Reading a nanobody interface on ribosomal protein L33

The starting design is a 120-residue nanobody that lies against the strands of ribosomal protein L33 from Selaginella moellendorffii. All structures here are computed, and every change in binding is a model's judgment of a predicted interface, with nothing measured.

Target: MAKGGKSKTGRVLIRLISTADTGFFFVSTKNPRNSPQKLELVKFDPRAGKRVPFREATINKPKSNKK

Starting binder: QVQLVETGGGLVQAGGSLRLSCAASGNIDSIAIMGWFRQAPGKQRELVAAIASNGNTYYADSVKGRFTISRDNTKGSVYLQMNSLKPEDTAVYYCAALVRVSRYEDEKYWGRGTQVTVSS

This is the structural model for those sequences.
């Protein structure tokens, strides 16, 4: 639909997590309507010293907590 | 679990400045990213700026060069310095946090928002 192409909204904040288990991540954004599947990208991990796959973290609502 | 409280909103004339603060409490050591979103009446909420625990930042194109985000990792606080304000910046500004719960899983938390109004 043409509306999505002109919108300045709908982008969400995500983390791209290094699969090299270094704890390194990138801050990124995406429009989940245009990219419903989790992102997986090869990027440089400076802690690993090489390019590795990065995976988008799943974002959940906090669990309800009654004590 | 994390709670976020925004302060610093208000009324300011165009060309003026405001500094927003967001204080986090609870499990602040696991906060990976904090950021600011804004929502004007009748519009969708939009990402304005974000800062990661490692110092990396993001800015929307509409605010680059005018807004600066910063973070005090020891206190779990984030700040948004807003300069050269325009009436188009009028919105409720919300603090948000992404909190790590596992290697590939975050939980997202929102503050209640603070109103910023920029008059001509």
């Amino acid at each position: 639909m043409a509306k999505g192409g002109k919108s300045k909204t709908g982008r969400v904040l995500i983390r791209l997590i290094s699969t090299a288990d270094t704890g390194f991540f990138f801050v990124s954004t995406k429009n989940p309507r245009n990219s419903p599947q989790k992102l997986e990208l090869v990027k440089f991990d400076p802690r690993a010293g090489k390019r590795v796959p990065f995976r988008e973290a799943t974002i959940n609502k906090p669990k309800s907590n009654k004590k | 679990q994390v709670q976020l409280v925004e302060t610093g909103g208000g009324l300011v004339q165009a060309g003026g400045s405001l500094r927003l603060s967001c204080a986090a409490s609870g499990n602040i050591d696991s906060i990976a990213i904090m950021g600011w979103f804004r929502q004007a009446p009748g519009k969708q909420r939009e990402l304005v700026a974000a800062i990661a625990s490692n110092g990396n930042t993001y800015y929307a194109d509409s605010v680059k060069g005018r807004f600066t985000i910063s973070r005090d990792n020891t206190k779990g606080s984030v700040y948004l310095q807003m300069n050269s304000l325009k009436p188009e910046d009028t919105a409720v500004y919300y603090c948000a946090a992404l909190v790590r719960v596992s290697r590939y899983e975050d939980e997202k938390y929102w503050g209640r928002g603070t109103q910023v109004t920029v008059s001509s």

Residues are numbered sequentially along each chain, not by an antibody scheme. The binder's CDR1, CDR2 and framework L47 cover a largely hydrophobic patch around target L13, F25 and V27. CDR3 runs alongside a target strand, making backbone hydrogen bonds with T58 and N60, while its R103 and D106 form salt bridges with target D21 and R15. Mutations are always in the binder, and each variant is built on and compared with the incumbent, the best design so far.

1. Would N56Y with D106Y be a gain or a loss for binding? Prediction: a loss. In CDR2, Y56 gains a hydrogen bond to the backbone of target V27. In CDR3, Y106 keeps the backbone pairing and lies against target R15, I17 and A57, but trades the R15 salt bridge for a hydrogen bond. Binder A32 and I33 also lose contacts. The missing charge may outweigh the added packing, though neither mutation is isolated.

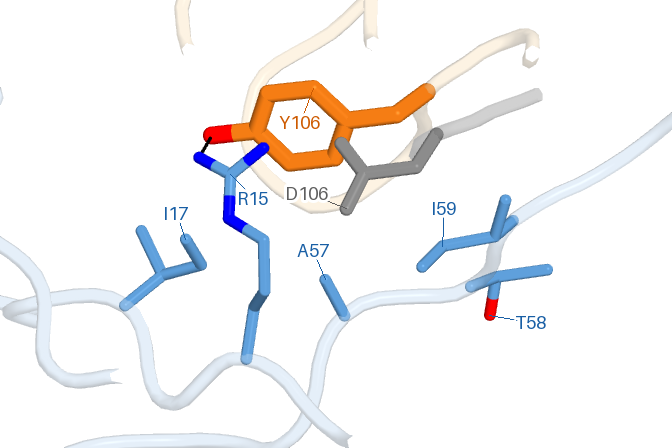
D106Y near target R15, I17 and A57, with the old side chain gray, the new one orange and the target's residues blue. Here and below, any dashes link polar atoms that lie close in one sampled model; the text counts only contacts that most of the models share.

2. Does the nanobody bind better with Y104F? Prediction: no, about the same. Either ring at this CDR3 position rests on target I17 and R55, and the backbone bond to T58 persists. The hydroxyl seems dispensable, and the starting design remains the incumbent.

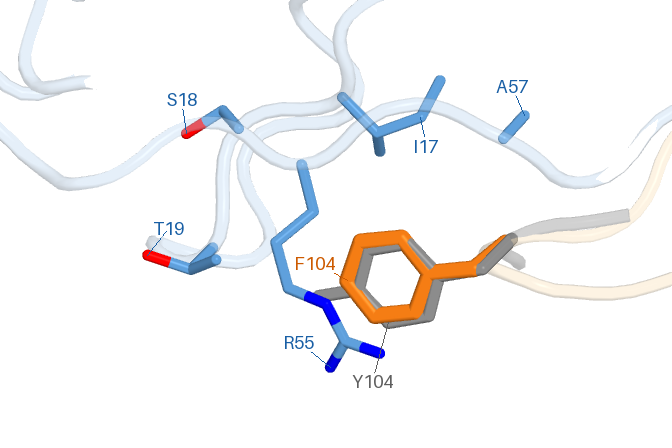
Y104F beside target I17, T19 and R55.

3. Do A50S, S53T and D106Q weaken the interaction? Prediction: yes, greatly. The model cannot place this variant reliably, so its contacts are unknown. Serine brings polarity where A50 meets target L13, and glutamine lacks the charge that pairs D106 with target R15. Either could matter, as could the change at S53, which only grazes target F25.

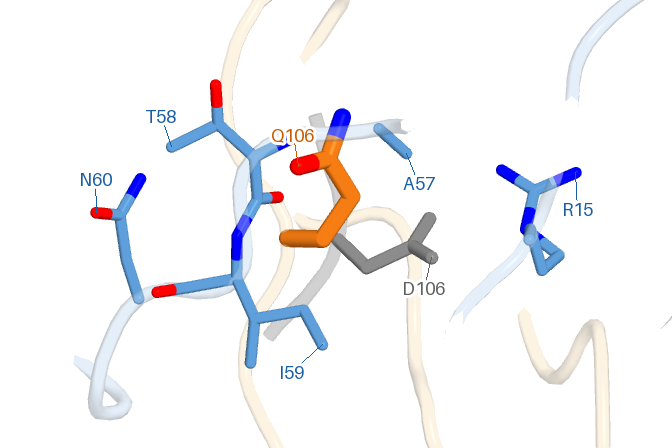
D106Q near target R15, T58 and N60, with the variant laid onto the earlier design's pose.

4. Is the E107Y variant a stronger binder than the incumbent? Prediction: no, far weaker. E107 in CDR3 rests against target P62, and with tyrosine no dependable binding arrangement emerges. That modest contact does not explain so large an effect. Perhaps the ring is too bulky, or the acid suits this lysine-rich end of the target.

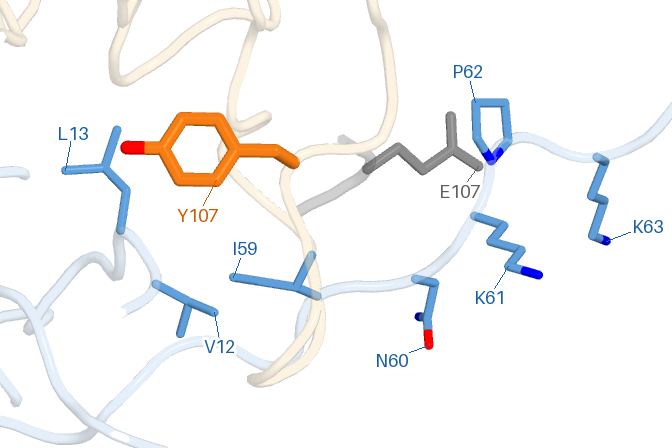
E107Y near target K61, P62 and K63, with the variant laid onto the earlier design's pose.

5. Are Y58N, L98F and E107R likely to reinforce the interaction? Prediction: no, they likely undermine it severely. The complex is too uncertain to read. The original residues touch target T29 (Y58), L13 and I59 (L98), and P62 (E107). Arginine near target K61 and K63 is a plausible culprit, but the other mutations may contribute.

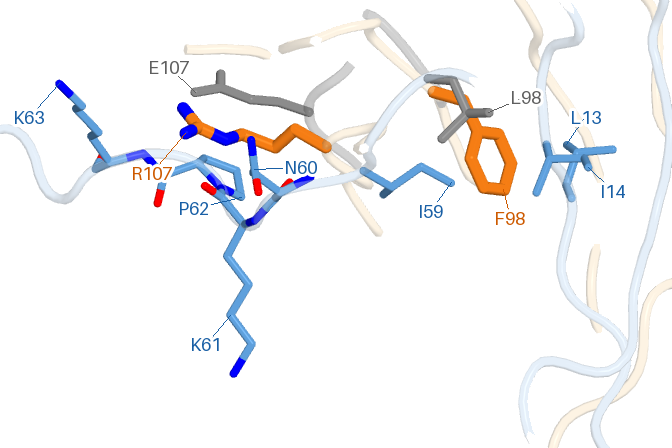
E107R and L98F near target L13, I59 and P62, with the variant laid onto the earlier design's pose.

6. Would L98Y with Y104F be a gain or a loss? Prediction: a gain, and this variant becomes the incumbent. Y98 in CDR3 keeps leucine's contacts with target L13 and I59. F104 now also reaches target T19, whose backbone accepts a hydrogen bond from binder R103, although binder I33 leaves target L13. Since Y104F alone is neutral, L98Y probably drives the gain, perhaps by covering the hydrophobic pair more fully.

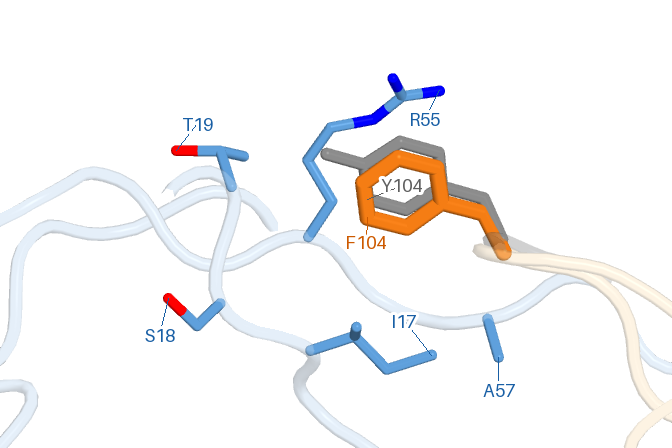
Y104F with target I17, T19 and R55.

7. Does the nanobody bind better with Y98F and F104I? Prediction: no, worse. F98 still touches target L13 and I59. I104 keeps the backbone bond but loses the packing against target I17, T19 and R55, and binder R103 loses its bond to T19. Isoleucine seems unable to span what a ring covers, though losing the hydroxyl at 98 may also count.

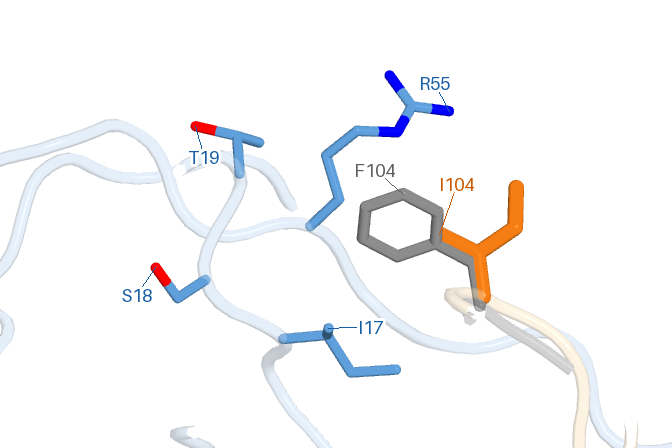
F104I near target I17, T19 and R55.

8. Does N56Q weaken the interaction? Prediction: no, it tightens, giving a new incumbent. N56 only brushes target V27, whereas Q56 hydrogen-bonds to the backbone of target F25 and V27 and lies against F26 and V27. One extra methylene apparently brings the amide within reach of the strand's edge. Binder I33 regains target L13, while F104 slips off target T19.

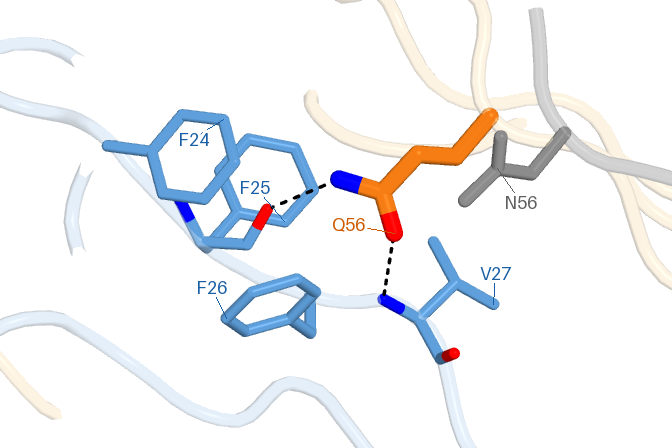
N56Q alongside target F25, F26 and V27.

9. Is the variant with Y98V and Y109L a stronger binder than the incumbent? Prediction: no, far weaker. Both CDR3 rings give way to smaller side chains, and neither holds its partners: target L13 and I59 for position 98, P62 for 109. Binder I33 loses target L13, and K108 loses its backbone bond to target N60. The rings may help seat this end of the loop.

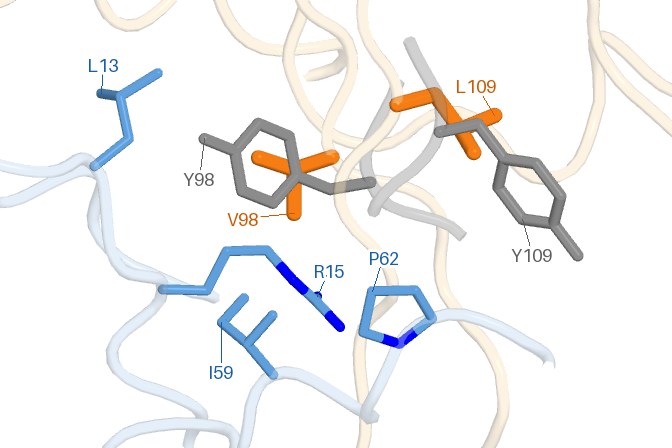
Y98V and Y109L near target L13, I59 and P62.

10. Are S53I, N54A and R103L likely to reinforce the interaction? Prediction: no, they likely undermine it. I53 and A54 find no lasting partner, so CDR2 gives up N54's backbone bond and packing with target F25. L103 touches target I17 but forfeits the D21 salt bridge and the bond to T19. Hydrophobic side chains seem poor replacements for these polar links.

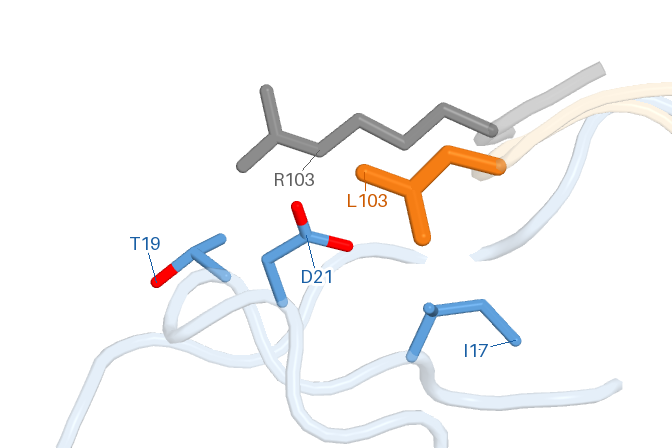
R103L near target I17, T19 and D21.

11. Would A52G, Y58E and S102G together be a gain or a loss? Prediction: a gain, and all three pass into the new incumbent. In CDR2, E58 lies along target V27, S28 and T29, where tyrosine meets only T29, while G52 eases away from F25. Position 102 in CDR3 has no persistent contact before or after. Binder F104 recovers target T19, and binder R100 no longer brings its positive charge close to target R15. The glycines may let the loops settle, but no single mutation can take the credit.

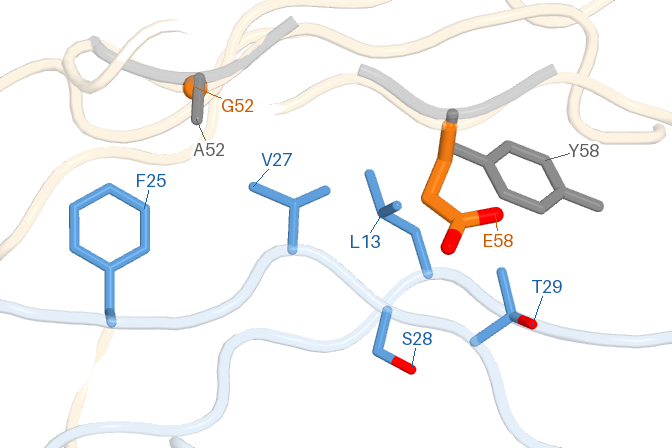
Y58E and A52G beside target F25, V27, S28 and T29.

12. Does the nanobody bind better with Q56N and F104Y? Prediction: no, worse. Y104 keeps the contacts of F104, but N56 retains only target V27 packing and loses the hydrogen bonds to the strand. With the earlier single mutations at both positions, this points to the shorter amide as the cause.

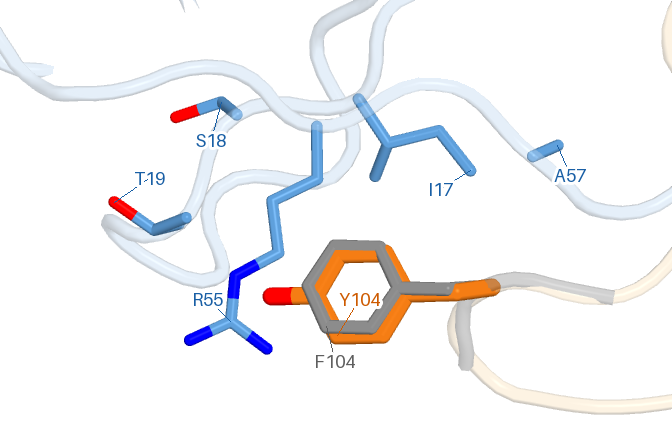
F104Y beside target I17, T19 and R55.

13. Does D106K weaken the interaction? Prediction: yes, severely. The model finds no trustworthy placement for the binder. Lysine puts a positive charge where aspartate pairs with target R15, presumably turning attraction into repulsion in the middle of the paired strand.

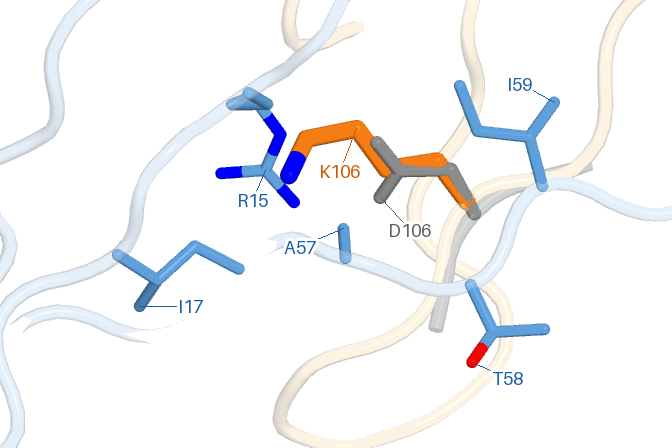
D106K near target R15 and T58, with the variant laid onto the earlier design's pose.

14. Is the variant with Y98S and E107D a stronger binder than the incumbent? Prediction: no, weaker. S98 loses hold of target L13 and I59. D107 trades target P62 for K63 and a hydrogen bond to N60, while binder K108 loses its backbone bond and Y109 leaves P62. As with valine, a small residue at 98 may loosen the loop, though the shorter acid could share the blame.

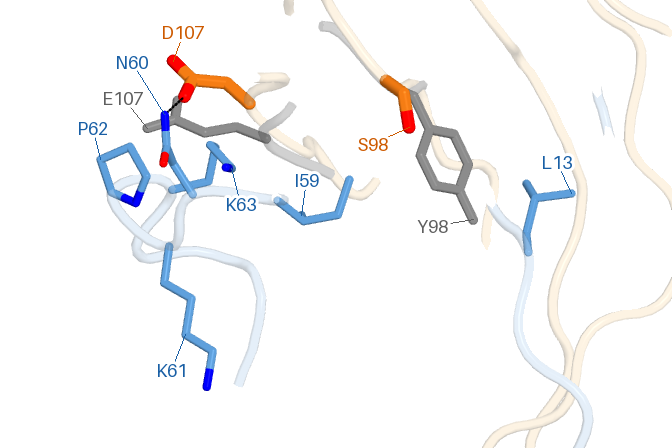
E107D and Y98S near target L13, I59, N60 and K63.

15. Are Q56T, R103G and K108N likely to reinforce the interaction? Prediction: no, they likely undermine it badly. No reliable complex emerges. The mutations replace side chains that bond to the target's F25 and V27 backbone (Q56), pair with its D21 (R103) and rest on its I59 (K108). Their separate costs are unknown.

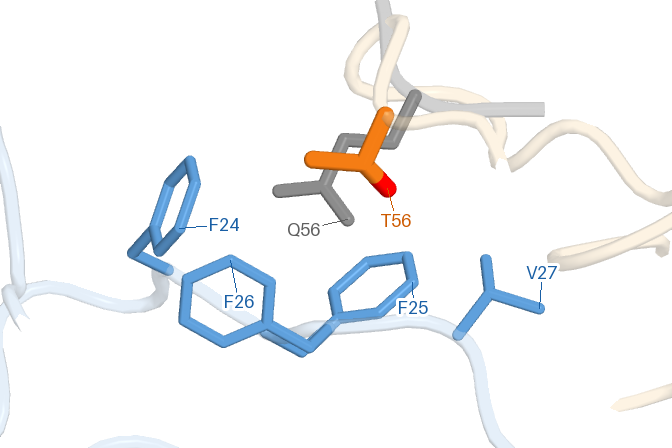
Q56T near target F25, F26 and V27.

16. Would E58Q with E105Q be a gain or a loss? Prediction: neither one, so the incumbent stays. Q58 keeps glutamate's contacts and adds target L13 and a backbone bond to V27. Q105 preserves the hydrogen bond to target N60. Binder F37 and E107 gain contacts, but K108 loses its backbone bond. Neither charge seems essential, and added contacts need not improve the prediction.

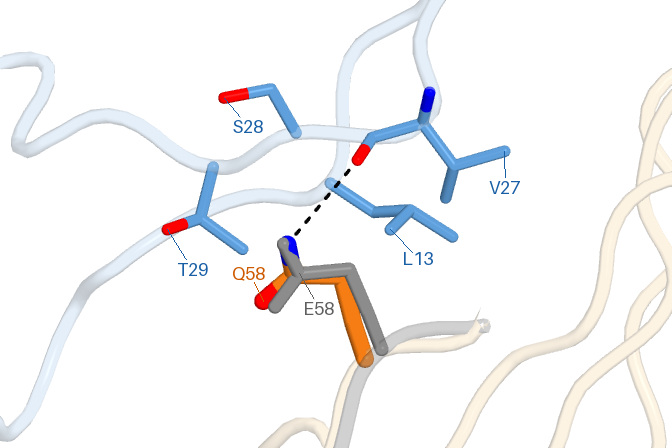
E58Q beside target L13, V27, S28 and T29.

17. Does the nanobody bind better with I33G? Prediction: no, much worse. I33 in CDR1 nestles among target L13, R15 and V27, and glycine holds none of them. Binder N54, Q56 and E58 each lose a contact too, suggesting that isoleucine both fills the hydrophobic center and steadies CDR2.

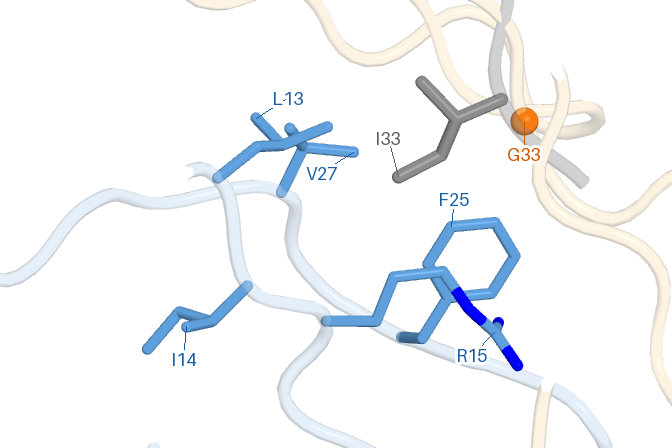
I33G amid target L13, R15 and V27.

18. Does A50L weaken the interaction? Prediction: yes, it does. Leucine in CDR2 touches target V27 as well as alanine's partner, L13. However, binder Q56 loses target F26 and its bond to F25, and E58 loses V27. The larger side chain probably props its neighbors away from the strand.

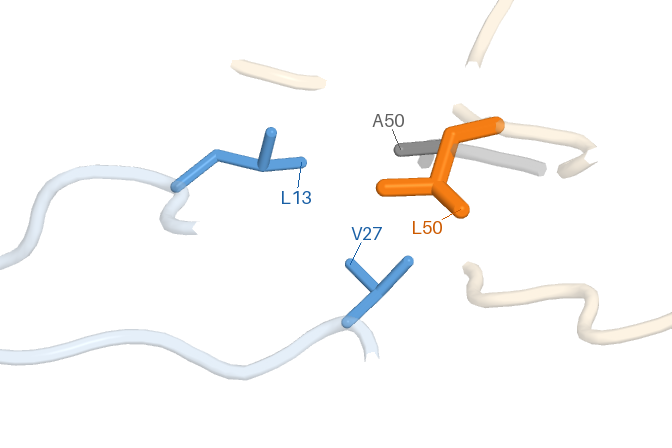
A50L beside target L13 and V27.

19. Is the variant with A32Y, S53F and N54K a stronger binder than the incumbent? Prediction: no, far weaker. Both new rings reach target F25, but K54 gives up asparagine's hold on that residue and approaches the positively charged target R47. Binder I33 and Q56 also lose contacts. Repulsion and crowding are both plausible causes.

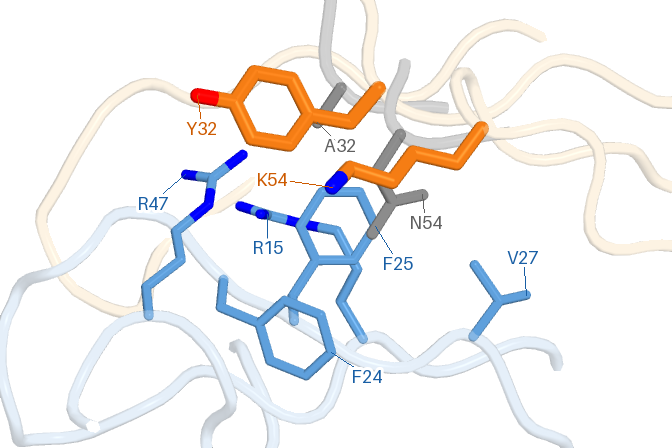
A32Y and N54K near target R15, F25 and R47.

The best design overall is variant 11, which carries A52G, N56Q, Y58E, L98Y, S102G and Y104F. Its interface is modelled with confidence, and it is predicted to bind far better than the start.

Final binder: QVQLVETGGGLVQAGGSLRLSCAASGNIDSIAIMGWFRQAPGKQRELVAAIGSNGQTEYADSVKGRFTISRDNTKGSVYLQMNSLKPEDTAVYYCAAYVRVGRFEDEKYWGRGTQVTVSS

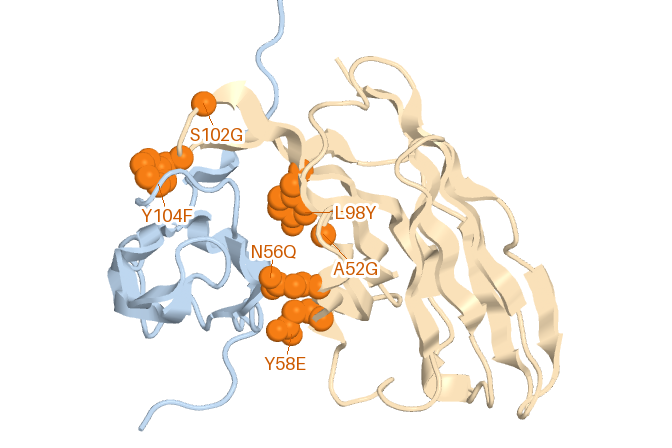
The final complex, with the target pale blue, the binder pale orange and the side chains that differ from the start as orange spheres.

What does this target want from a binder? The predictions favor a close hydrophobic fit around its L13, with isoleucine at binder position 33, a small alanine at 50 and tyrosine at 98. Along the target's F25 to T29 strand, they favor amides that reach the backbone, asparagine at 54 and especially glutamine at 56, with either glutamate or glutamine at 58.

In CDR3, they favor backbone pairing with target T58 and N60, aspartate at 106 facing target R15, and an aromatic ring at 104 over target I17 and R55. Arginine at 103 for target D21, glutamate at 107 and tyrosine at 109 also look worth keeping, although the evidence for 103 and 109 comes only from combined mutations.

The predictions disfavor shrinking the side chains at 33, 98 or 104, putting leucine at 50 or tyrosine at 107, and placing positive charges at 106 or, less certainly, 54 and 107. On this basic target, a new contact seldom seems to repay the loss of a salt bridge or a hydrogen bond to the backbone.